Side-chain recognition between a nanobody and RsmD

The target is the 16S rRNA (guanine(966)-N(2))-methyltransferase RsmD from Comamonadaceae.

Target sequence: MGRTTLPLHSLLAQHTPQAQPNARAKHNRAPQTAASHSLQPAGAVRIIGGQWKRRKLPIAAISSTACLRPTPDRVRETLFNWLGQNLTGWHCMDVCAGTGALGFEAASRGAASVLLFEKHPTLAAQLHANKTLLQASAIHIQTGDGLAAMQQLAQRQPHSINAIFLDPPFNANWYNQALQAAELLLHPQGFCYLEAPHEWAQDELAAAGWQRLRHLKAGAVHAHLLQPLPEPAP

Starting nanobody, numbered sequentially along its chain: QVQLVESGGGLVRTGGSLRLSCAASGSINSNYIFKWYRQAPGLQREWIATITGEDIKSYASSVEGRFTGSRENEETVYLYLNNLEPEDTAVYYCEVFRFESLESYWGQGTQVTVSS

Co-folded model of the target and the binder:
Amino acid sequence: MGRTTLPLHSLLAQHTPQAQPNARAKHNRAPQTAASHSLQPAGAVRIIGGQWKRRKLPIAAISSTACLRPTPDRVRETLFNWLGQNLTGWHCMDVCAGTGALGFEAASRGAASVLLFEKHPTLAAQLHANKTLLQASAIHIQTGDGLAAMQQLAQRQPHSINAIFLDPPFNANWYNQALQAAELLLHPQGFCYLEAPHEWAQDELAAAGWQRLRHLKAGAVHAHLLQPLPEPAP
Amino acid sequence: QVQLVESGGGLVRTGGSLRLSCAASGSINSNYIFKWYRQAPGLQREWIATITGEDIKSYASSVEGRFTGSRENEETVYLYLNNLEPEDTAVYYCEVFRFESLESYWGQGTQVTVSS
């Protein structure tokens, strides 16, 4: 086992994310400067394009056992080059928002609304603070389980969303459930962004109802842009 | 509170055309998502079209190329039904969905009947 980290143990099949086994090394702890006594921002995420280009959004520091890393700038830049510079009129969902890097970027590029889900109360509080900081009226934050919300919404509101961002904690069963719900929820010309620890090949995605439009490997992360396959005509 | 009224249904021959309308009243704006569904007798309700904003329109494969949606203004959408076939016979429903609050509203439907 080379490096040991979080939260992840059983190795994923090659089509699905790995929920990790953990070693005991912890490196993204509370700030190391003397005199820090409360949660400090662990850093910032930079908005790359749109109306808030170059704005930096604080990200919350959370415990050293649960490291939060935003999608790297280059991966986010690539994703939004794939989607386009202007998302005017789009309704988007950031299912595991984390720092909100993807959701805030979409709103910066003109999305009409972006619904962000985040389970962790400290992260959710930071999302609200960042919404206030930017006066981001298009951002809507719900504390809770984004997968469960997406599944419930897909049953009642099919084909209503332009883009869904899937950057979840690693669990093989999570990806399959999320892709199934996302396929129902998206417009046929809508897009799903999937971030995973393994490449999802086109034949695997096709079996799940998806066309892979783009793929990028960046370090240990695979970024995919997906679109629903057309349903066959009767 | 939003109320929806569909209209424009009727009896038409195979190959004919109709225009359905969905008029919303109450507190509504351009960010509301309009959707069209239909339900043939004895079948489950089927999604057929979504209209988001002025330029974003999506259709079920069963109607793509024959049906066209448009948005007149914040409160009114149309569905143009062309090259109608007997299999298109159904009650057609409009839904308005407000994404930021996850609320939806439904009309009572308008009957479309396509005869041979």
């Amino acid at each position: 086992m080379g490096r040991t980290t979080l939260p992840l143990h059983s190795l994923l099949a090659q089509h699905t994310p790995q929920a990790q086994p953990n070693a005991r090394a912890k490196h993204n702890r509370a700030p190391q400067t003397a005199a820090s006594h409360s949660l400090q921002p662990a850093g910032a995420v930079r908005i790359i394009g749109g109306q808030w280009k170059r704005r930096k959004l604080p990200i919350a520091a959370i415990s050293s056992t649960a490291c939060l890393r935003p999608t790297p700038d280059r991966v986010r830049e690539t994703l939004f080059n794939w989607l386009g510079q202007n998302l005017t009129g789009w309704h988007c969902m950031d299912v595991c928002a984390g720092t909100g890097a993807l959701g805030f970027e979409a709103a910066s590029r003109g999305a009409a609304s972006v619904l962000l889900f985040e389970k962790h109360p400290t992260l959710a509080a930071q999302l609200h603070a960042n919404k206030t900081l930017l006066q981001a009226s298009a951002i809507h934050i719900q504390t809770g389980d984004g997968l469960a919300a997406m599944q419930q919404l897909a049953q009642r509101q099919p084909h209503s969303i332009n883009a869904i961002f899937l950057d979840p904690p690693f669990n093989a069963n999570w990806y399959n459930q999320a892709l199934q719900a996302a396929e129902l929820l998206l417009h046929p010309q809508g897009f799903c962004y999937l971030e995973a620890p393994h490449e999802w090949a086109q034949d695997e995605l096709a079996a799940a109802g998806w066309q892979r439009l783009r793929h990028l490997k960046a370090g240990a992360v695979h970024a995919h842009l997906l679109q629903p396959l057309p349903e066959p005509a009767p | 509170q939003v109320q929806l009224v569909e209209s424009g249904g009727g009896l038409v021959r195979t190959g004919g055309s109709l225009r359905l309308s969905c008029a919303a009243s109450g507190s509504i704006n351009s960010n509301y998502i309009f959707k069209w569904y239909r339900q043939a007798p004895g079948l489950q309700r089927e999604w057929i079209a979504t209209i988001t904003g002025e330029d974003i329109k999506s259709y079920a494969s069963s109607v793509e190329g024959r049906f066209t949606g448009s948005r007149e203004n914040e409160e009114t959408v149309y569905l143009y039904l062309n090259n109608l076939e007997p299999e298109d016979t159904a009650v057609y429903y409009c839904e308005v969905f407000r994404f930021e609050s996850l609320e939806s509203y439904w009309g009572q439907g308008t009957q479309v009947t396509v005869s041979s």

All structures and binding outcomes here are computer predictions, based on how a model scores the interface, and none is measured.

The starting nanobody serves as the reference for the first design, which has arginine in place of Ile56 and alanine in place of Lys57, both in CDR2. Ile56 only grazes the target's loops around Gly89 and Trp90, and Lys57 makes no lasting contact. The pair scores far below the reference, and no reliable binding arrangement emerges. A long, charged arginine may suit this edge poorly, but the two mutations cannot be judged separately.

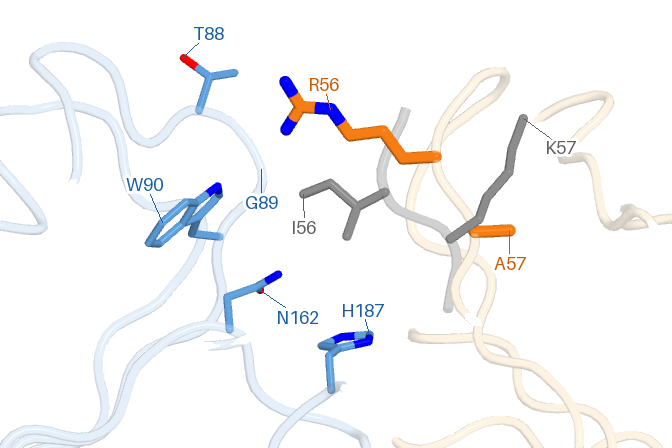
Arginine in place of Ile56 and alanine in place of Lys57, overlaid on the reference pose near target Gly89, Trp90 and His187, with old side chains gray, new ones orange and target residues blue. The close-ups each come from a single predicted structure, whose polar contacts are dashed; a bond that most other predictions lack is treated as absent in the text.

Phenylalanine in place of Thr52 changes a CDR2 residue that rests against the target's His91, on a strand. Predicted binding is stronger, and this design becomes the reference. The ring keeps His91 and also reaches the target's loop residues Ser160, Ile161, Asn162 and His187. Nearby, the nanobody's Lys35 gains contact with Ser160, while its Thr50 loses contact with His187. The broad aromatic face probably covers a surface that threonine is too small to span.

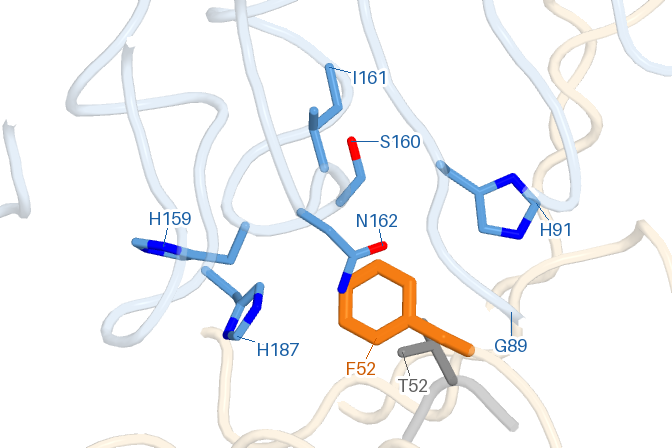
Phenylalanine in place of Thr52, with target His91, Ser160, Ile161, Asn162 and His187.

The next design has threonine in place of both Ile56 and Phe97. Ile56 now lies against the target's Gly89 and Trp90, while Phe97, in CDR3, meets the target's helical Leu153 and loop residue Gln157. The design is greatly inferior by the score, and its placement on the target is uncertain. Both mutations exchange nonpolar surface for a small polar group, so either or both could weaken packing.

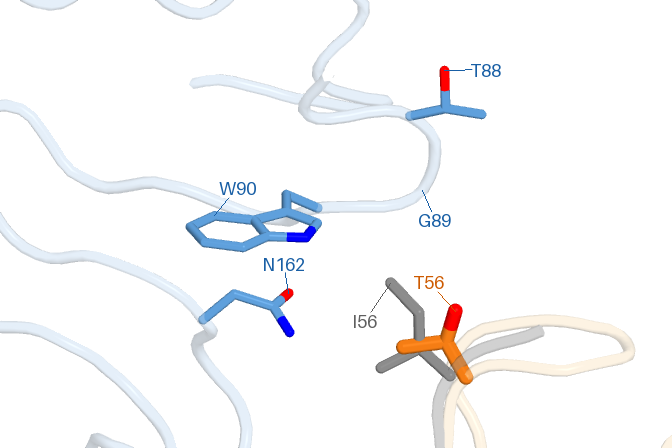
Threonine in place of Ile56, overlaid on the reference pose beside target Thr88, Gly89, Trp90 and Asn162.

Leucine in place of Phe52 alters the side chain lying across the target's His91, His187 and Ser160 to Asn162. Predicted binding is much weaker, with no dependable model of the complex. Hydrophobicity alone seems insufficient: like threonine, leucine lacks the flat ring that can lie against this histidine-flanked patch.

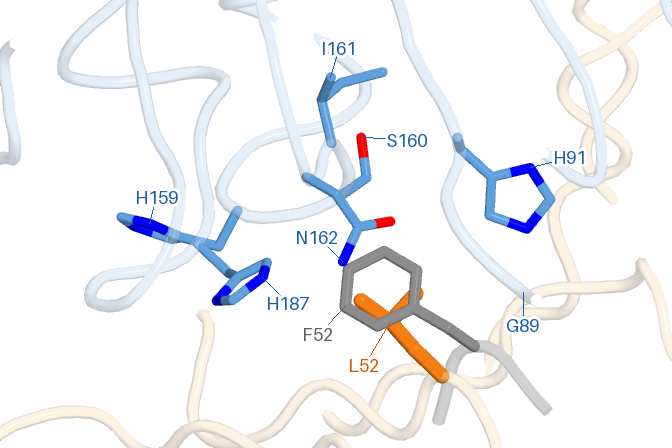
Leucine in place of Phe52, with target His91, Ser160, Ile161, Asn162 and His187.

In CDR1, histidine in place of Asn31 changes a residue that just brushes the target's His91 and Ala112. The score is essentially level, and the reference stays. The histidine touches Ala112 and forms a hydrogen bond to its backbone, while the nanobody's Lys35 loses contact with Ser160. A peripheral hydrogen bond may do little more than replace one to water.

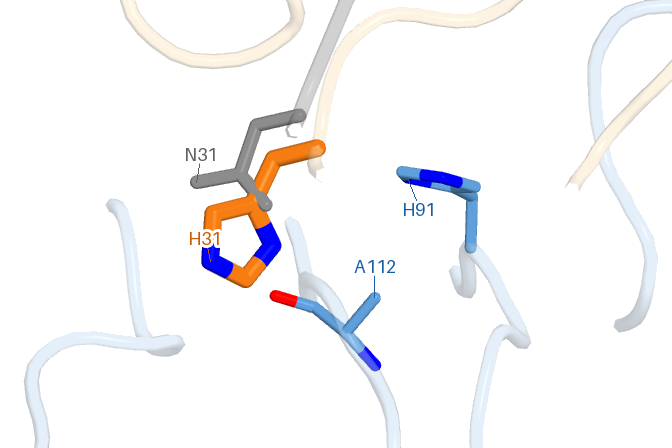
Histidine in place of Asn31, beside target His91 and Ala112.

Leucine in place of Phe97 changes the CDR3 contact with the target's Leu153 and Gln157. This mutation is predicted to destabilize the complex greatly. Leucine still meets Gln157 but no longer reaches Leu153, which suggests that the size and shape of the phenyl ring matter for bridging the helix and the loop.

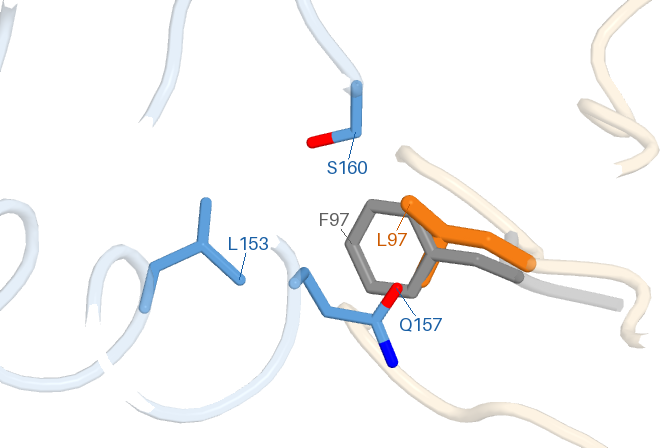
Leucine in place of Phe97, with target Leu153, Gln157 and Ser160.

Alanine in place of Leu102 shortens a CDR3 side chain that sits against the target's Leu115, on a strand. The design scores far below the reference and has no well-defined position on the target. A lone methyl group probably cannot maintain the nonpolar packing that leucine provides.

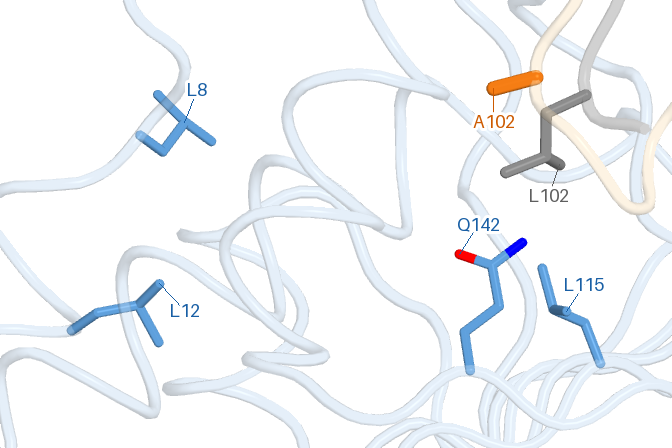
Alanine in place of Leu102, with target Leu8, Leu12, Leu115 and Gln142.

Another design combines methionine in place of Phe34 with proline in place of Glu100. Phe34, in CDR1, has no persistent target contact, whereas Glu100, in CDR3, leans on the target's strand residue His140. Predicted binding is far weaker, and the model cannot place the nanobody with assurance. The equivalent of Phe34 usually faces a nanobody's core, and proline restricts the backbone, so either mutation could reshape a binding loop.

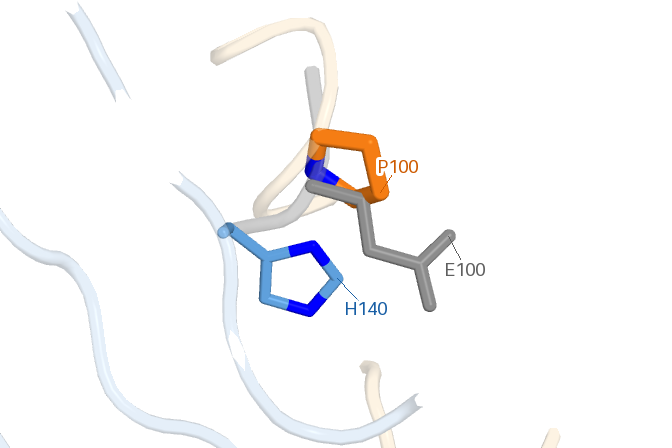
Proline in place of Glu100, beside target His140.

Phenylalanine in place of Ser104 removes a CDR3 hydroxyl that is hydrogen-bonded to the target's Gln157. By the score, the design is much inferior, and no convincing complex forms in the model. The ring cannot supply that bond and may crowd a glutamine that, in the starting complex, also bonds to the nanobody's Lys35 and Glu95.

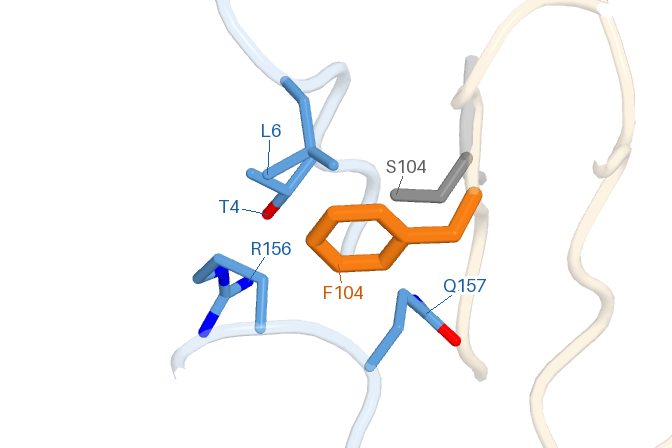
Phenylalanine in place of Ser104, with target Thr4, Leu6, Arg156 and Gln157.

Leucine in place of Lys35 affects the same polar cluster. This CDR1 lysine forms hydrogen bonds to the target's Gln157 and the backbone of Pro158, and it touches Ser160. The mutation is predicted to destabilize the complex severely, leaving its geometry unresolved. Leucine is shorter and has no amino group, so it probably leaves those polar partners unsatisfied.

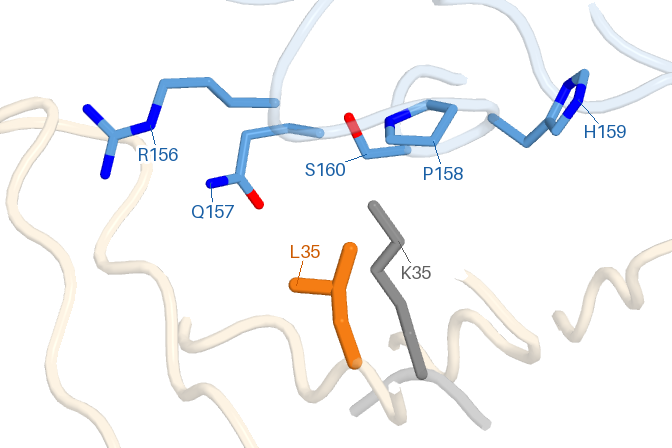
Leucine in place of Lys35, with target Gln157, Pro158 and Ser160.

Alanine in place of Tyr59 is next paired with proline in place of Glu100. Tyr59, in CDR2, only skims the target's Pro188, and Glu100 contacts the target's His140. The design is far superior by the score, and both mutations pass into the new reference.

The mutated positions keep much the same contacts, but the nanobody shifts on the target. Its Phe99 gains Leu153 and Ser160 and its Leu102 gains Arg156, while its Lys35 loses Ser160 and its Phe52 loses Ile161. The benefit may come from this reseating of CDR3 against the target's helix. Proline is evidently acceptable here, which casts suspicion on Met34 in the earlier pair, but neither Ala59 nor Pro100 can be credited alone.

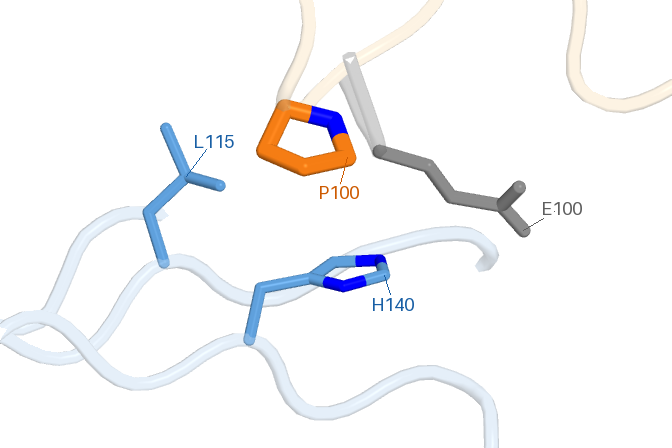
Proline in place of Glu100, with target Leu115 and His140.

Tryptophan in place of Phe97 enlarges a ring that now lies against the target's Gln157 and Ser160. Predicted binding is much weaker. Tryptophan keeps both contacts and adds Leu153, but the nanobody moves and its Phe99 loses Leu153 and Ser160. New contacts of its Phe52 with Ile161, Phe99 with Ser113 and Pro100 with Leu115 do not compensate. Together with the leucine result, this suggests a space closely matched to phenylalanine, where a larger ring displaces its neighbor.

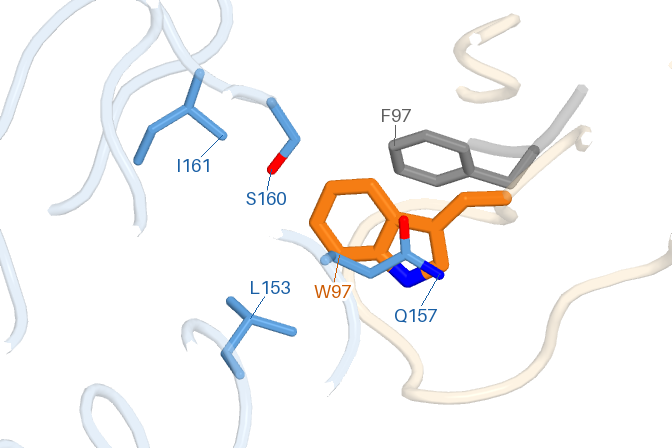
Tryptophan in place of Phe97, with target Leu153, Gln157, Ser160 and Ile161.

Threonine in place of Ser58 adds a methyl group to a CDR2 residue that touches the target's His187 and forms hydrogen bonds to both His187 and Gln189. The design scores far below the reference. Although threonine retains a hydroxyl, it holds no stable target contact; the nanobody shifts, and its Phe99 loses Leu153. The branched side chain probably cannot present its hydroxyl as serine does.

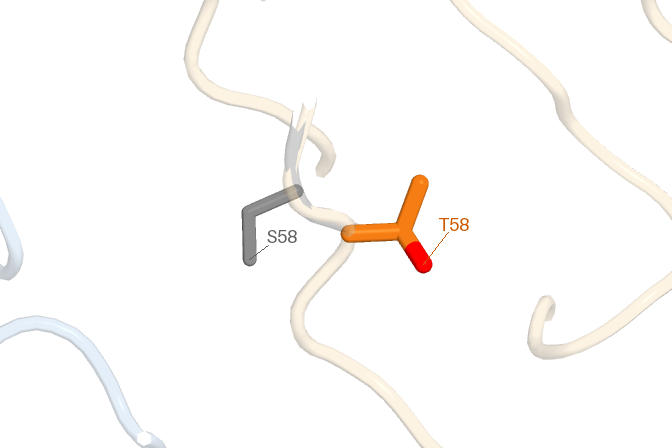
Threonine in place of Ser58, with the earlier nanobody overlaid on the new pose and no target residue near enough to be drawn.

Serine in place of Gly53 adds a side chain at a CDR2 position with no regular target contact. The mutation is predicted to stabilize the complex and is carried into the reference. Serine makes no lasting contact either, so the contacts do not explain the gain. It may restrain the loop next to the nanobody's Phe52.

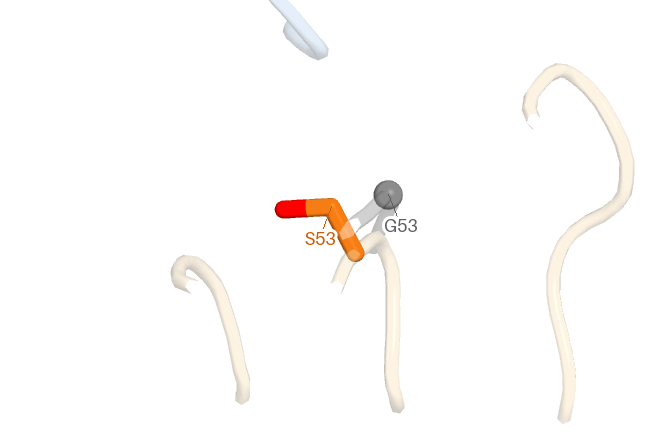
Serine in place of Gly53, with no target residue near enough to be drawn.

Leucine in place of Ser104 again removes the hydroxyl bonded to the target's Gln157. Predicted binding is far weaker, with no trustworthy arrangement of the two proteins. As with phenylalanine, the likely cause is the lost hydrogen bond, the added nonpolar bulk, or both.

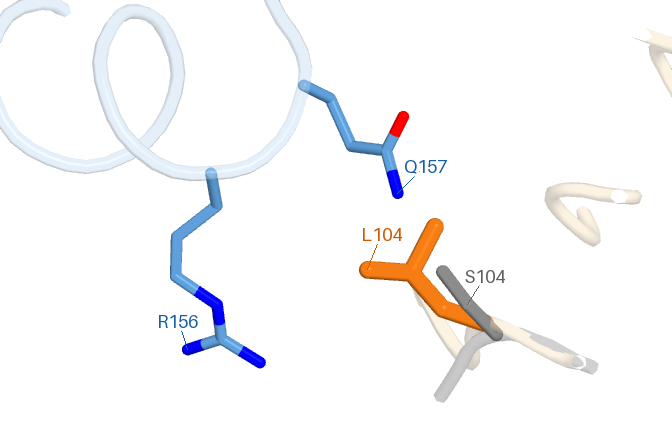
Leucine in place of Ser104, overlaid on the reference pose beside target Arg156 and Gln157.

The best design overall carries Phe52, Ser53, Ala59 and Pro100. It scores far above the starting nanobody, and its interface is modelled with confidence.

Final sequence: QVQLVESGGGLVRTGGSLRLSCAASGSINSNYIFKWYRQAPGLQREWIATIFSEDIKSAASSVEGRFTGSRENEETVYLYLNNLEPEDTAVYYCEVFRFPSLESYWGQGTQVTVSS

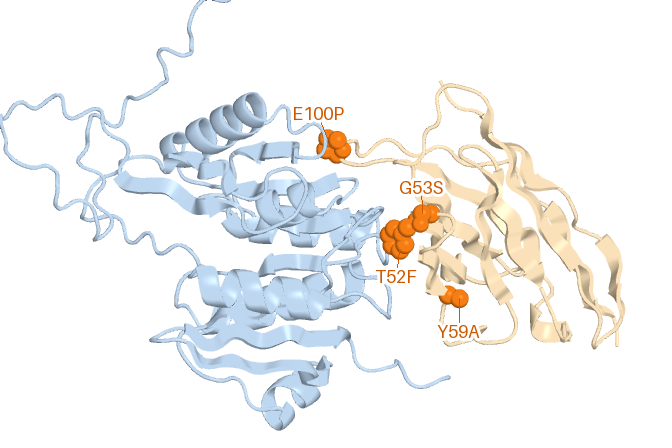
The whole final complex, with the target pale blue, the nanobody pale orange and the side chains that differ from the start as orange spheres.

Against this target, the predictions favor precise polar contacts flanked by well-fitted nonpolar ones. The target's Gln157 takes hydrogen bonds from the nanobody's Lys35, Glu95 and Ser104, and its His187 and Gln189 call for the small, unbranched hydroxyl side chain of Ser58. Phenylalanine is preferred at nanobody position 52, against the target's His91 and nearby loops, and at position 97, against Gln157 and Ser160. The nanobody's Phe99 and Leu102 cover the target surface formed by Leu115, Leu153 and Arg156. Its Ile33, Trp47 and Thr50 contribute further contacts but, like Glu95 and Phe99, are not varied here.

Away from these anchors, the predictions favor serine at position 53 and Ala59 together with Pro100. They disfavor nonpolar bulk at positions 35 and 104, branching at 58, truncation at 102, leucine at 52, and either leucine or tryptophan at 97. An added contact is worth little if it dislodges those already in place.